# Side-chain replacements in a nanobody designed against methylmalonyl-CoA epimerase

Target, methylmalonyl-CoA epimerase: MEKAEVKSVHEVVLAVKDAEKAVSLYEELFGLKFTLSWELPWEKMRVRAAMIGETQFHIVESTSPDGVIAKFIEKKGEGIHHICFKVKGLKEMIERFKEKGVRLVPENPISVGNVSYIFLHPSSTYGVLIELIEEG

Starting nanobody: QVQLVESGGGLVQSGDSLRLSCTASGRISSFFSTGWYRQAPGKRRELVADIVLGFGFNYADSVKGRFTISRDNTKDTVYLQMNSLKPEDTAVYYCNAHDSYGEDEYWGKGTQVTVSS

In silico complex, binder last:
Amino acid sequence: MEKAEVKSVHEVVLAVKDAEKAVSLYEELFGLKFTLSWELPWEKMRVRAAMIGETQFHIVESTSPDGVIAKFIEKKGEGIHHICFKVKGLKEMIERFKEKGVRLVPENPISVGNVSYIFLHPSSTYGVLIELIEEG
Amino acid sequence: QVQLVESGGGLVQSGDSLRLSCTASGRISSFFSTGWYRQAPGKRRELVADIVLGFGFNYADSVKGRFTISRDNTKDTVYLQMNSLKPEDTAVYYCNAHDSYGEDEYWGKGTQVTVSS
Repeated sequence: MEKAEVKSVHEVVLAVKDAEKAVSLYEELFGLKFTLSWELPWEKMRVRAAMIGETQFHIVESTSPDGVIAKFIEKKGEGIHHICFKVKGLKEMIERFKEKGVRLVPENPISVGNVSYIFLHPSSTYGVLIELIEEG
Repeated sequence: QVQLVESGGGLVQSGDSLRLSCTASGRISSFFSTGWYRQAPGKRRELVADIVLGFGFNYADSVKGRFTISRDNTKDTVYLQMNSLKPEDTAVYYCNAHDSYGEDEYWGKGTQVTVSS
């Protein structure tokens, strides 16, 4: 079995009220190129993304006051919503985390195509919502 | 404070279908996750199915191919369609949700599903 480990930071997700203004600022300050864009209508999100090395930097705006991002901002303000780590050995890692009392959301990994992922409850990680993803 | 109310449980025979509903007092589109858990007598509560941010659908191995979770944002309702029910599916089924940051967790009071042979 391969050793369970974090391989990289896969995504950093920034929640904002106005994605185009935030994109413009980040392009101006850091020279990032936000060449990727999509919408997730079911989740009521608009995403703009730039690559920083292998890391996707997502700037996300809610398209509705009822969406996840809108409610996050209402409660916590604009800021990082979550950070995603790309891992190997996700199943073994989850078992170890359960033994250490780390809270998981959901309890077992979610599979979409050849990708599996799970979230760690922020109370276990100093208030940071952490996603773990493993590509098959 | 968010409230989750389950309905649709009951007594059925092996091979039957049931659809459970969970209606939220708030907008389900604002939840990081919504889903269904179950607890059979003398067993630990287990995840049955959920919907998590990023269009993730997760199913317990024991229900894959038989159960389908879905969501209707206009009715603020999460459904669990249960087909080909077996006596092993007998349990109290609970609706669960996490808020927009996955921090606050909410549970319904549960609805009993009993499958006779």

In the starting complex, the binder's CDR3 loop lies between a target helix bearing Phe72, Lys75 and Lys76 and target loops bearing His121, Pro122 and Leu129. CDR1 and CDR2 cover a neighbouring hydrophobic surface, formed by target Val105, Ile110 and Phe119, and reach toward target Glu43 and Lys44. Numbering is sequential along each chain and follows no antibody scheme.

All structures and binding effects described here are computed, not measured. Each step alters the parent sequence, meaning the best design so far, and every replacement is in the binder.

## CDR1 and the CDR3 tip

Step 1 makes Phe32→Leu in CDR1, where the ring rests against target His81, Val105, Phe119 and Leu129. With this replacement, binding is predicted to be better, and the variant becomes the parent sequence. Leucine keeps only Phe119 and Leu129, so the smaller, more flexible side chain may simply fit this hydrophobic patch more comfortably.

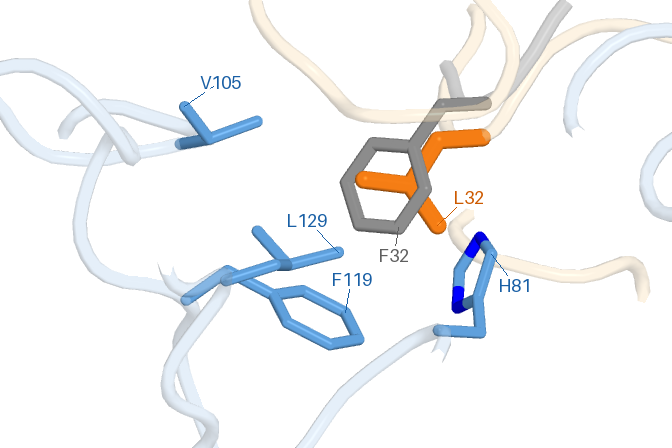
Phe32→Leu, with the old side chain gray, the new one orange, and target His81, Val105, Phe119 and Leu129 blue. In every panel, a dashed line is a polar contact in that particular model; the text goes by what most predictions agree on, which may be fewer bonds.

Step 2 tests Ser100→Pro in CDR3. The serine touches target Val68, Lys71 and Phe72, hydrogen-bonds to the Phe72 backbone, and bonds through its own backbone to His81. The binder is now expected to bind far less readily, and serine stays. No reliable complex emerges; proline, which restricts the backbone and lacks both hydroxyl and amide hydrogen, probably disrupts this snug arrangement.

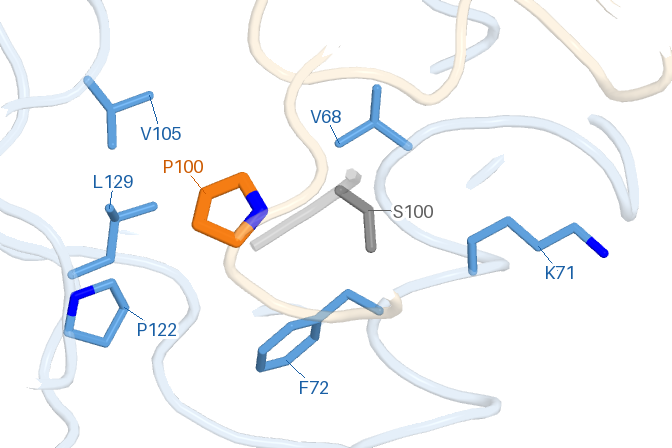
Ser100→Pro laid onto the parent's pose, near target Val68, Lys71 and Phe72.

Step 3, Asp99→Tyr, replaces a CDR3 residue salt-bridged to target Lys75. Predicted binding is far looser than for the parent sequence, which is retained. The variant cannot be placed with confidence, so lost charge pairing and added bulk are only plausible causes.

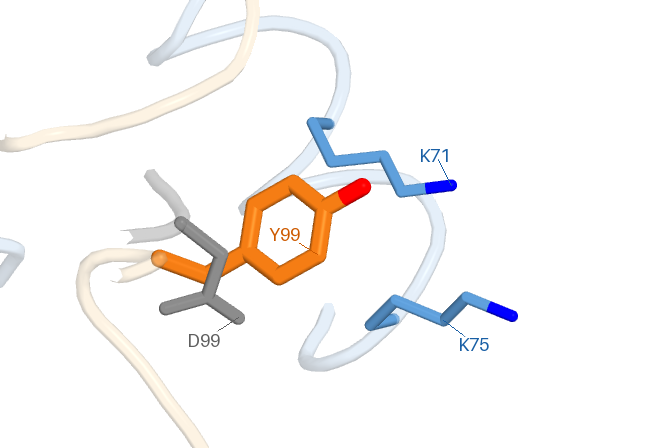
Asp99→Tyr beside target Lys71 and Lys75.

## The surface around target Pro106 and the CDR3 pocket

Step 4 combines Leu32→Phe with Asn58→Tyr in CDR2. The leucine contacts target Phe119 and Leu129, and the asparagine Ile110. Computed affinity decreases, and neither replacement is kept. Phe32 recovers target His81 and Val105, while Tyr58 stays on Ile110. Undoing step 1 could account for the decline, although the tyrosine's share is unresolved.

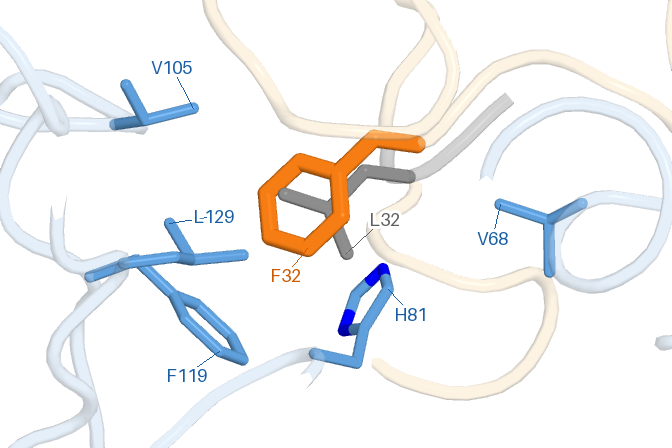
Leu32→Phe among target His81, Val105, Phe119 and Leu129.

Step 5 pairs Asp50→Pro in CDR2 with His98→Tyr in CDR3, at residues that touch target Pro106 and Val105, respectively. Introducing both gives a predicted improvement in binding, and both are carried forward. Pro50 reaches target Ile110 as well as Pro106, Tyr98 remains on Val105, and the backbone of binder Leu53 gains a hydrogen bond to target Tyr117. A nonpolar ring plausibly suits this surface better than a carboxylate, but neither replacement can be credited alone.

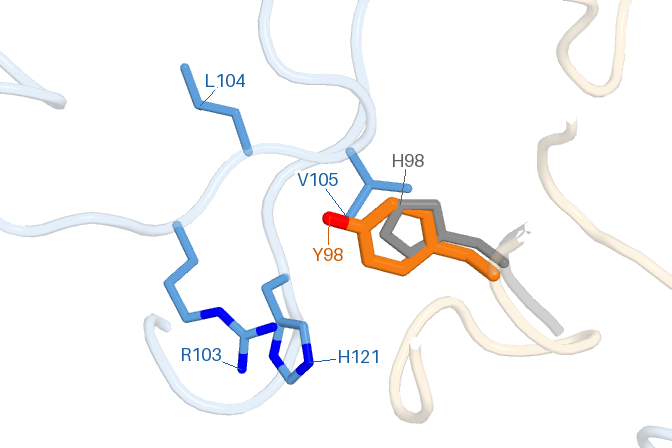
His98→Tyr near target Arg103, Val105 and His121.

Step 6 makes Tyr101→Val in CDR3. The tyrosine sits in a pocket of target Phe72, Lys76, His81, Pro122 and Leu129, hydrogen-bonding to the backbones of Gly127 and Leu129. This variant is modelled as a much weaker binder and is dropped. Valine touches only the helix residues Phe72, Lys75 and Lys76, apparently too short to fill the pocket and without a hydroxyl for its polar groups.

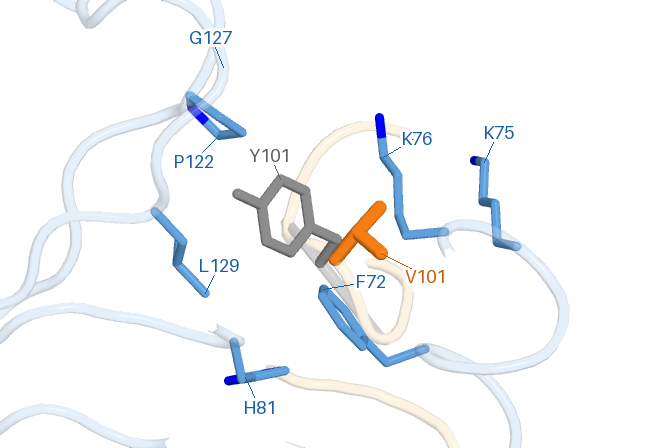
Tyr101→Val with target Phe72, His81, Pro122, Gly127 and Leu129.

## The CDR2 turn and its flank

Step 7 tests Phe55→Gly in CDR2, where the ring leans on target Trp42 and Glu43. If this replacement is made, binding is expected to be far better, and it joins the parent sequence. Glycine only grazes the target, but binder Ile28 and Ser29 now meet Trp42, and binder Tyr37 hydrogen-bonds to target Glu107. Removing the ring may relax the turn and let the surrounding surfaces settle together.

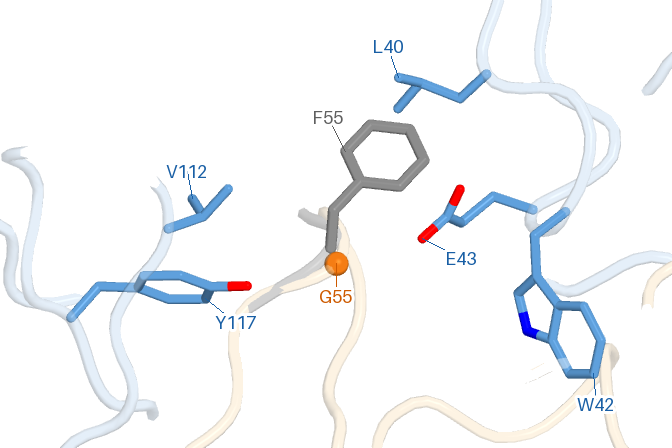
Phe55→Gly near target Trp42, Glu43, Val112 and Tyr117.

Step 8, Asn58→Ile, alters a residue that now hydrogen-bonds to the backbone of target Pro109 while touching Ile110. The binder is predicted to bind much less readily, so asparagine remains. Isoleucine keeps Ile110 but loses the bond, and binder Tyr37 and Asn73 lose theirs to target Glu107 and Lys44. These distant losses suggest a wider shift in how the binder sits.

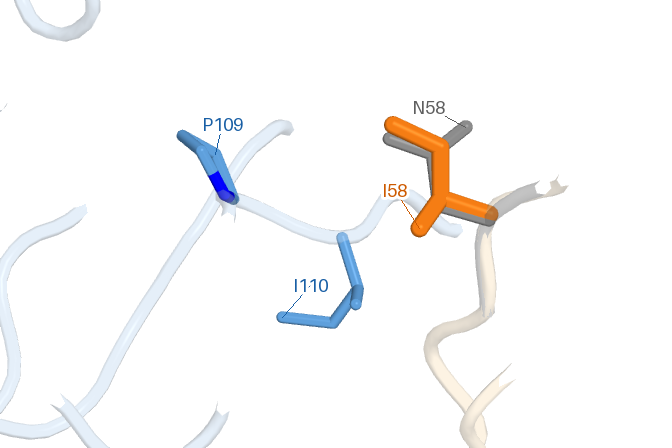
Asn58→Ile beside target Pro109 and Ile110.

Step 9 makes Gly54→Ser, at a CDR2 residue whose backbone hydrogen-bonds to target Glu43. The modelled association is far looser, and glycine is retained. Serine bonds to target Tyr117 instead, while binder Leu53 loses its own bond to Tyr117 and binder Val52 leaves target Phe119. The turn probably depends on glycine's small size or backbone freedom.

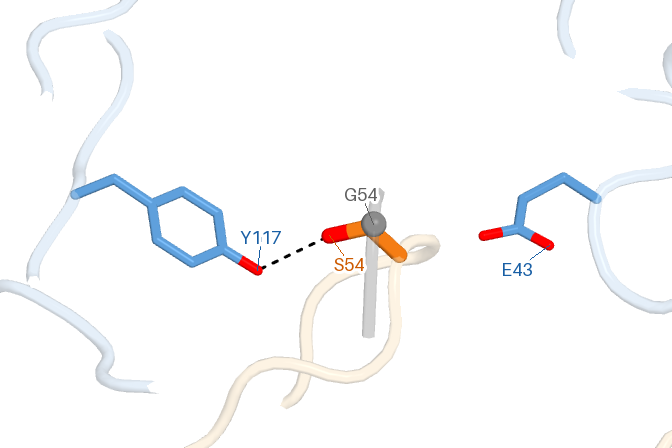
Gly54→Ser with target Glu43 and Tyr117.

Step 10 tests Asn58→Trp, again at the asparagine that meets target Pro109 and Ile110. Computed affinity roughly matches that of the parent sequence, which stands. Tryptophan lies against target Asn108 and Ile110 without bonding to Pro109. That bond therefore seems dispensable, perhaps because a broad ring offers compensating contact that isoleucine cannot.

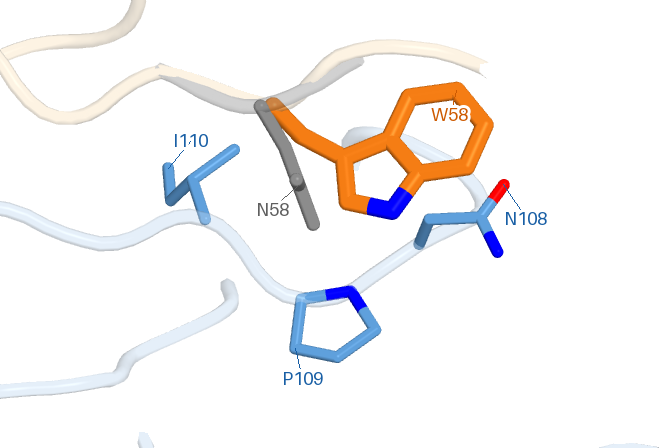
Asn58→Trp beside target Asn108, Pro109 and Ile110.

## CDR2 and CDR3 across the hydrophobic surface

Step 11 combines Pro50→Gly with Gly102→Met. The proline rests on target Pro106 and Ile110, and the CDR3 glycine's backbone bonds to His121. Together they bring a large predicted decline in binding and are discarded. Gly50 makes no lasting contact. Met102 keeps the bond and reaches target Val105, Phe119 and Leu129, while binder Leu32 loses Phe119. Either the missing proline or crowding by methionine could be responsible.

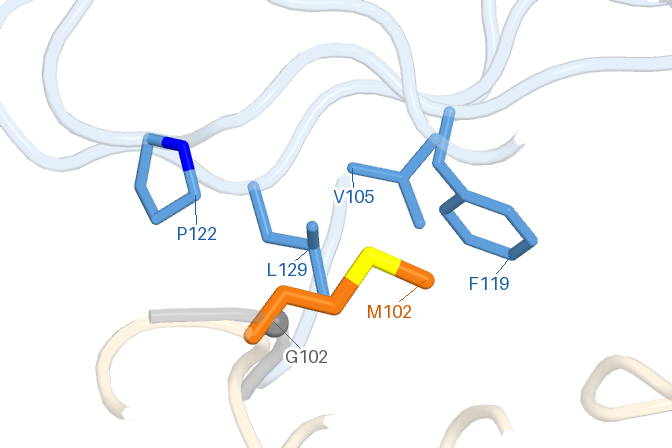
Gly102→Met among target Val105, Phe119, Pro122 and Leu129.

Step 12 pairs Pro50→Arg with Ser100→Trp, replacing the proline on target Pro106 and Ile110 and the serine held against Val68, Lys71, Phe72 and His81. The variant is predicted to be a far weaker binder, and the parent sequence is unchanged. Its position on the target is uncertain. Tryptophan probably overfills the serine's niche, though a charged arginine on a nonpolar patch may also contribute.

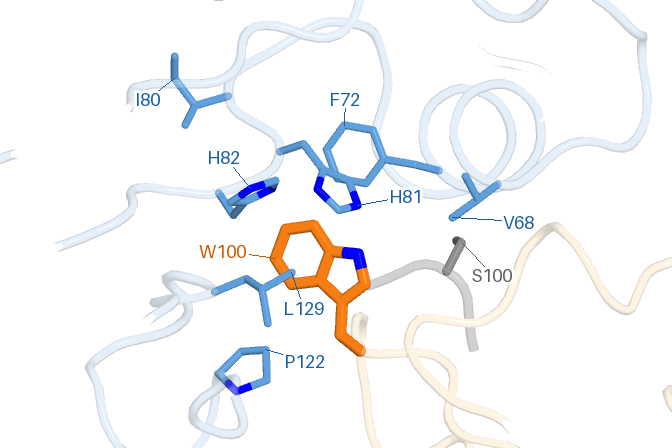
Ser100→Trp laid onto the parent's pose, near target Val68, Phe72, Ile80 and His81.

Step 13 makes Pro50→Asp and Val52→Ile in CDR2. Both original residues touch target Pro106 and Ile110, and the valine also meets Phe119. With both replacements, binding is expected to be far poorer, and neither is adopted. Asp50 retains only Pro106, Ile52 adds target Tyr117, and binder Tyr37 loses its bond to target Glu107. The restored charge, the extra bulk at position 52, or both may disturb the fit.

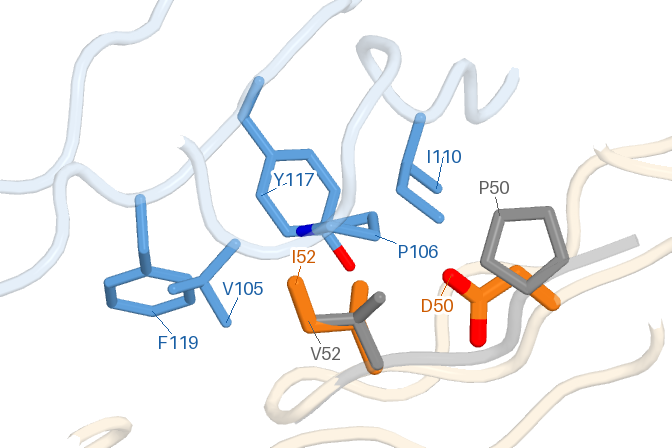
Val52→Ile and Pro50→Asp near target Pro106, Ile110, Tyr117 and Phe119.

Step 14 joins Gly55→Phe to Asn58→Asp. The glycine only brushes target Glu43, Ser111, Val112 and Tyr117, while the asparagine engages Pro109 and Ile110. The binder is modelled to bind less readily, and the pair is set aside. Phe55 returns to target Trp42, which binder Ser29 leaves, and Asp58 bonds to the Ser111 backbone. The decline is consistent with reversing step 7, although the aspartate's effect is not isolated.

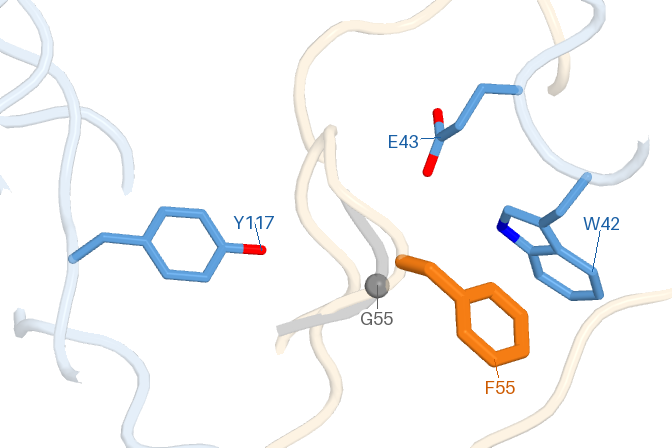
Gly55→Phe near target Trp42, Glu43 and Tyr117.

## The rim and centre of the site

Step 15 tests Asp104→Glu, at a CDR3 residue salt-bridged to target Lys75. Predicted binding is about indistinguishable from that of the parent sequence, which keeps aspartate. Glutamate makes only glancing contact with Lys75, suggesting that this particular bridge matters little, at least while the negative charge remains nearby.

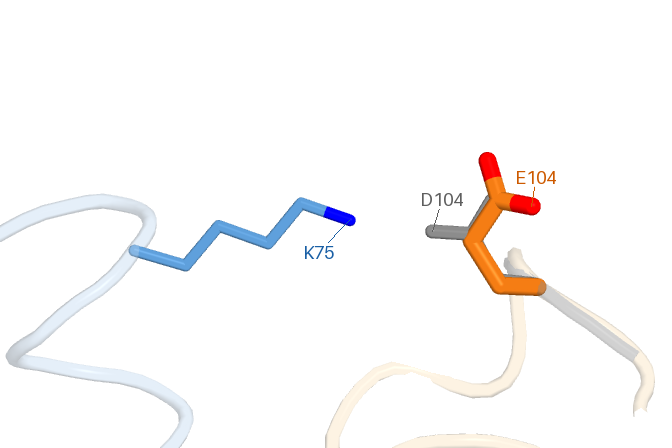
Asp104→Glu beside target Lys75.

Step 16, Phe57→Tyr, alters a CDR2 residue whose backbone hydrogen-bonds to that of target Ser111. Computed affinity is essentially unchanged, and phenylalanine stays. Tyrosine makes the same bond, and its hydroxyl finds no target partner, as fits a position that appears to act through its main chain.

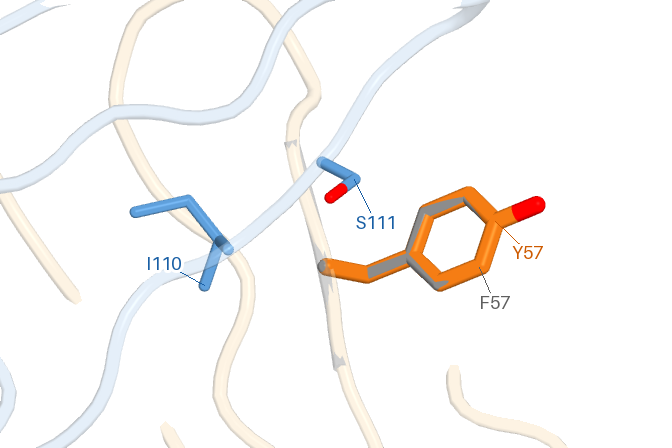
Phe57→Tyr beside target Ile110 and Ser111.

Step 17 makes Tyr101→Ile, at the tyrosine that spans the pocket from target Phe72 to Gly127 and Leu129. Introducing it gives a predicted decline in binding, and tyrosine is retained. Like valine, isoleucine reaches only target Phe72, Lys75 and Lys76. Hydrophobicity alone appears insufficient here, although neither variant separates the value of the ring from that of its hydroxyl.

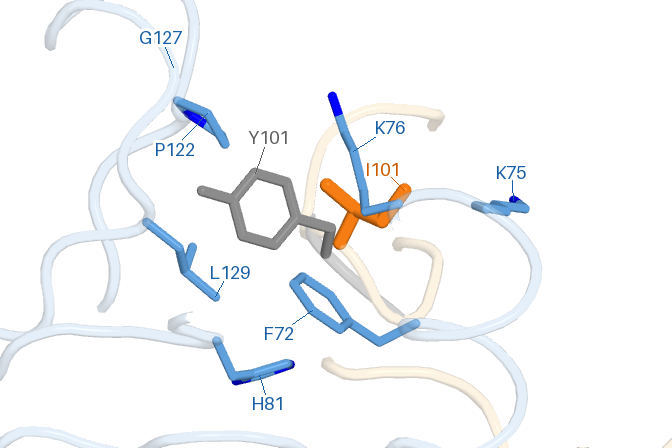
Tyr101→Ile with target Phe72, Lys75, Lys76, Gly127 and Leu129.

Step 18 tests Val52→Tyr, where the valine nestles against target Pro106, Ile110 and Phe119. As a variant of the parent sequence, it is predicted to be a far weaker binder and is not kept. Tyrosine adds contacts with target Val105, Tyr117 and Ile118 and bonds to the backbones of Val105 and Phe119. However, binder Tyr37 and Leu53 lose their bonds to target Glu107 and Tyr117, so the ring probably finds room at the expense of the surrounding interface.

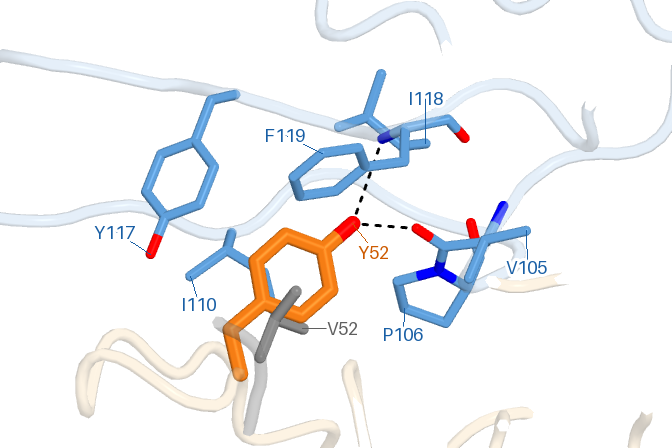
Val52→Tyr among target Val105, Pro106, Ile110, Tyr117, Ile118 and Phe119.

## The interface as a whole

The best design carries Phe32→Leu, Asp50→Pro, Phe55→Gly and His98→Tyr. Its complex is confidently modelled, and its predicted binding is far better than that of the starting nanobody.

Final nanobody: QVQLVESGGGLVQSGDSLRLSCTASGRISSFLSTGWYRQAPGKRRELVAPIVLGGGFNYADSVKGRFTISRDNTKDTVYLQMNSLKPEDTAVYYCNAYDSYGEDEYWGKGTQVTVSS

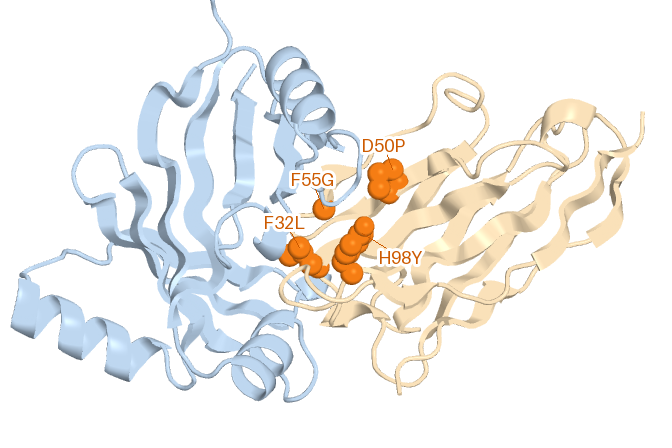
The final complex, with the target pale blue, the binder pale orange, and side chains that differ from the start as orange spheres.

The predictions favor a CDR3 anchored by Tyr101 in the pocket between target Phe72 and Leu129, with a small, hydrogen-bonding Ser100 and an acidic Asp99 facing target Lys75. On the hydrophobic surface around target Pro106, Ile110 and Phe119, they favor modest nonpolar binder side chains: Leu32, Val52 and Pro50, the last supported only in combination with Tyr98. In the CDR2 turn, they favor glycine at both 54 and 55.

The rim is more permissive, accepting binder Tyr57, Trp58 or Glu104 with no predicted gain, though not Ile58. The changes to avoid are proline at binder position 100, tyrosine at 99, shorter aliphatic residues at 101, and added bulk at 52, 54 or 55, where new local contacts come with losses elsewhere and weaker predicted binding.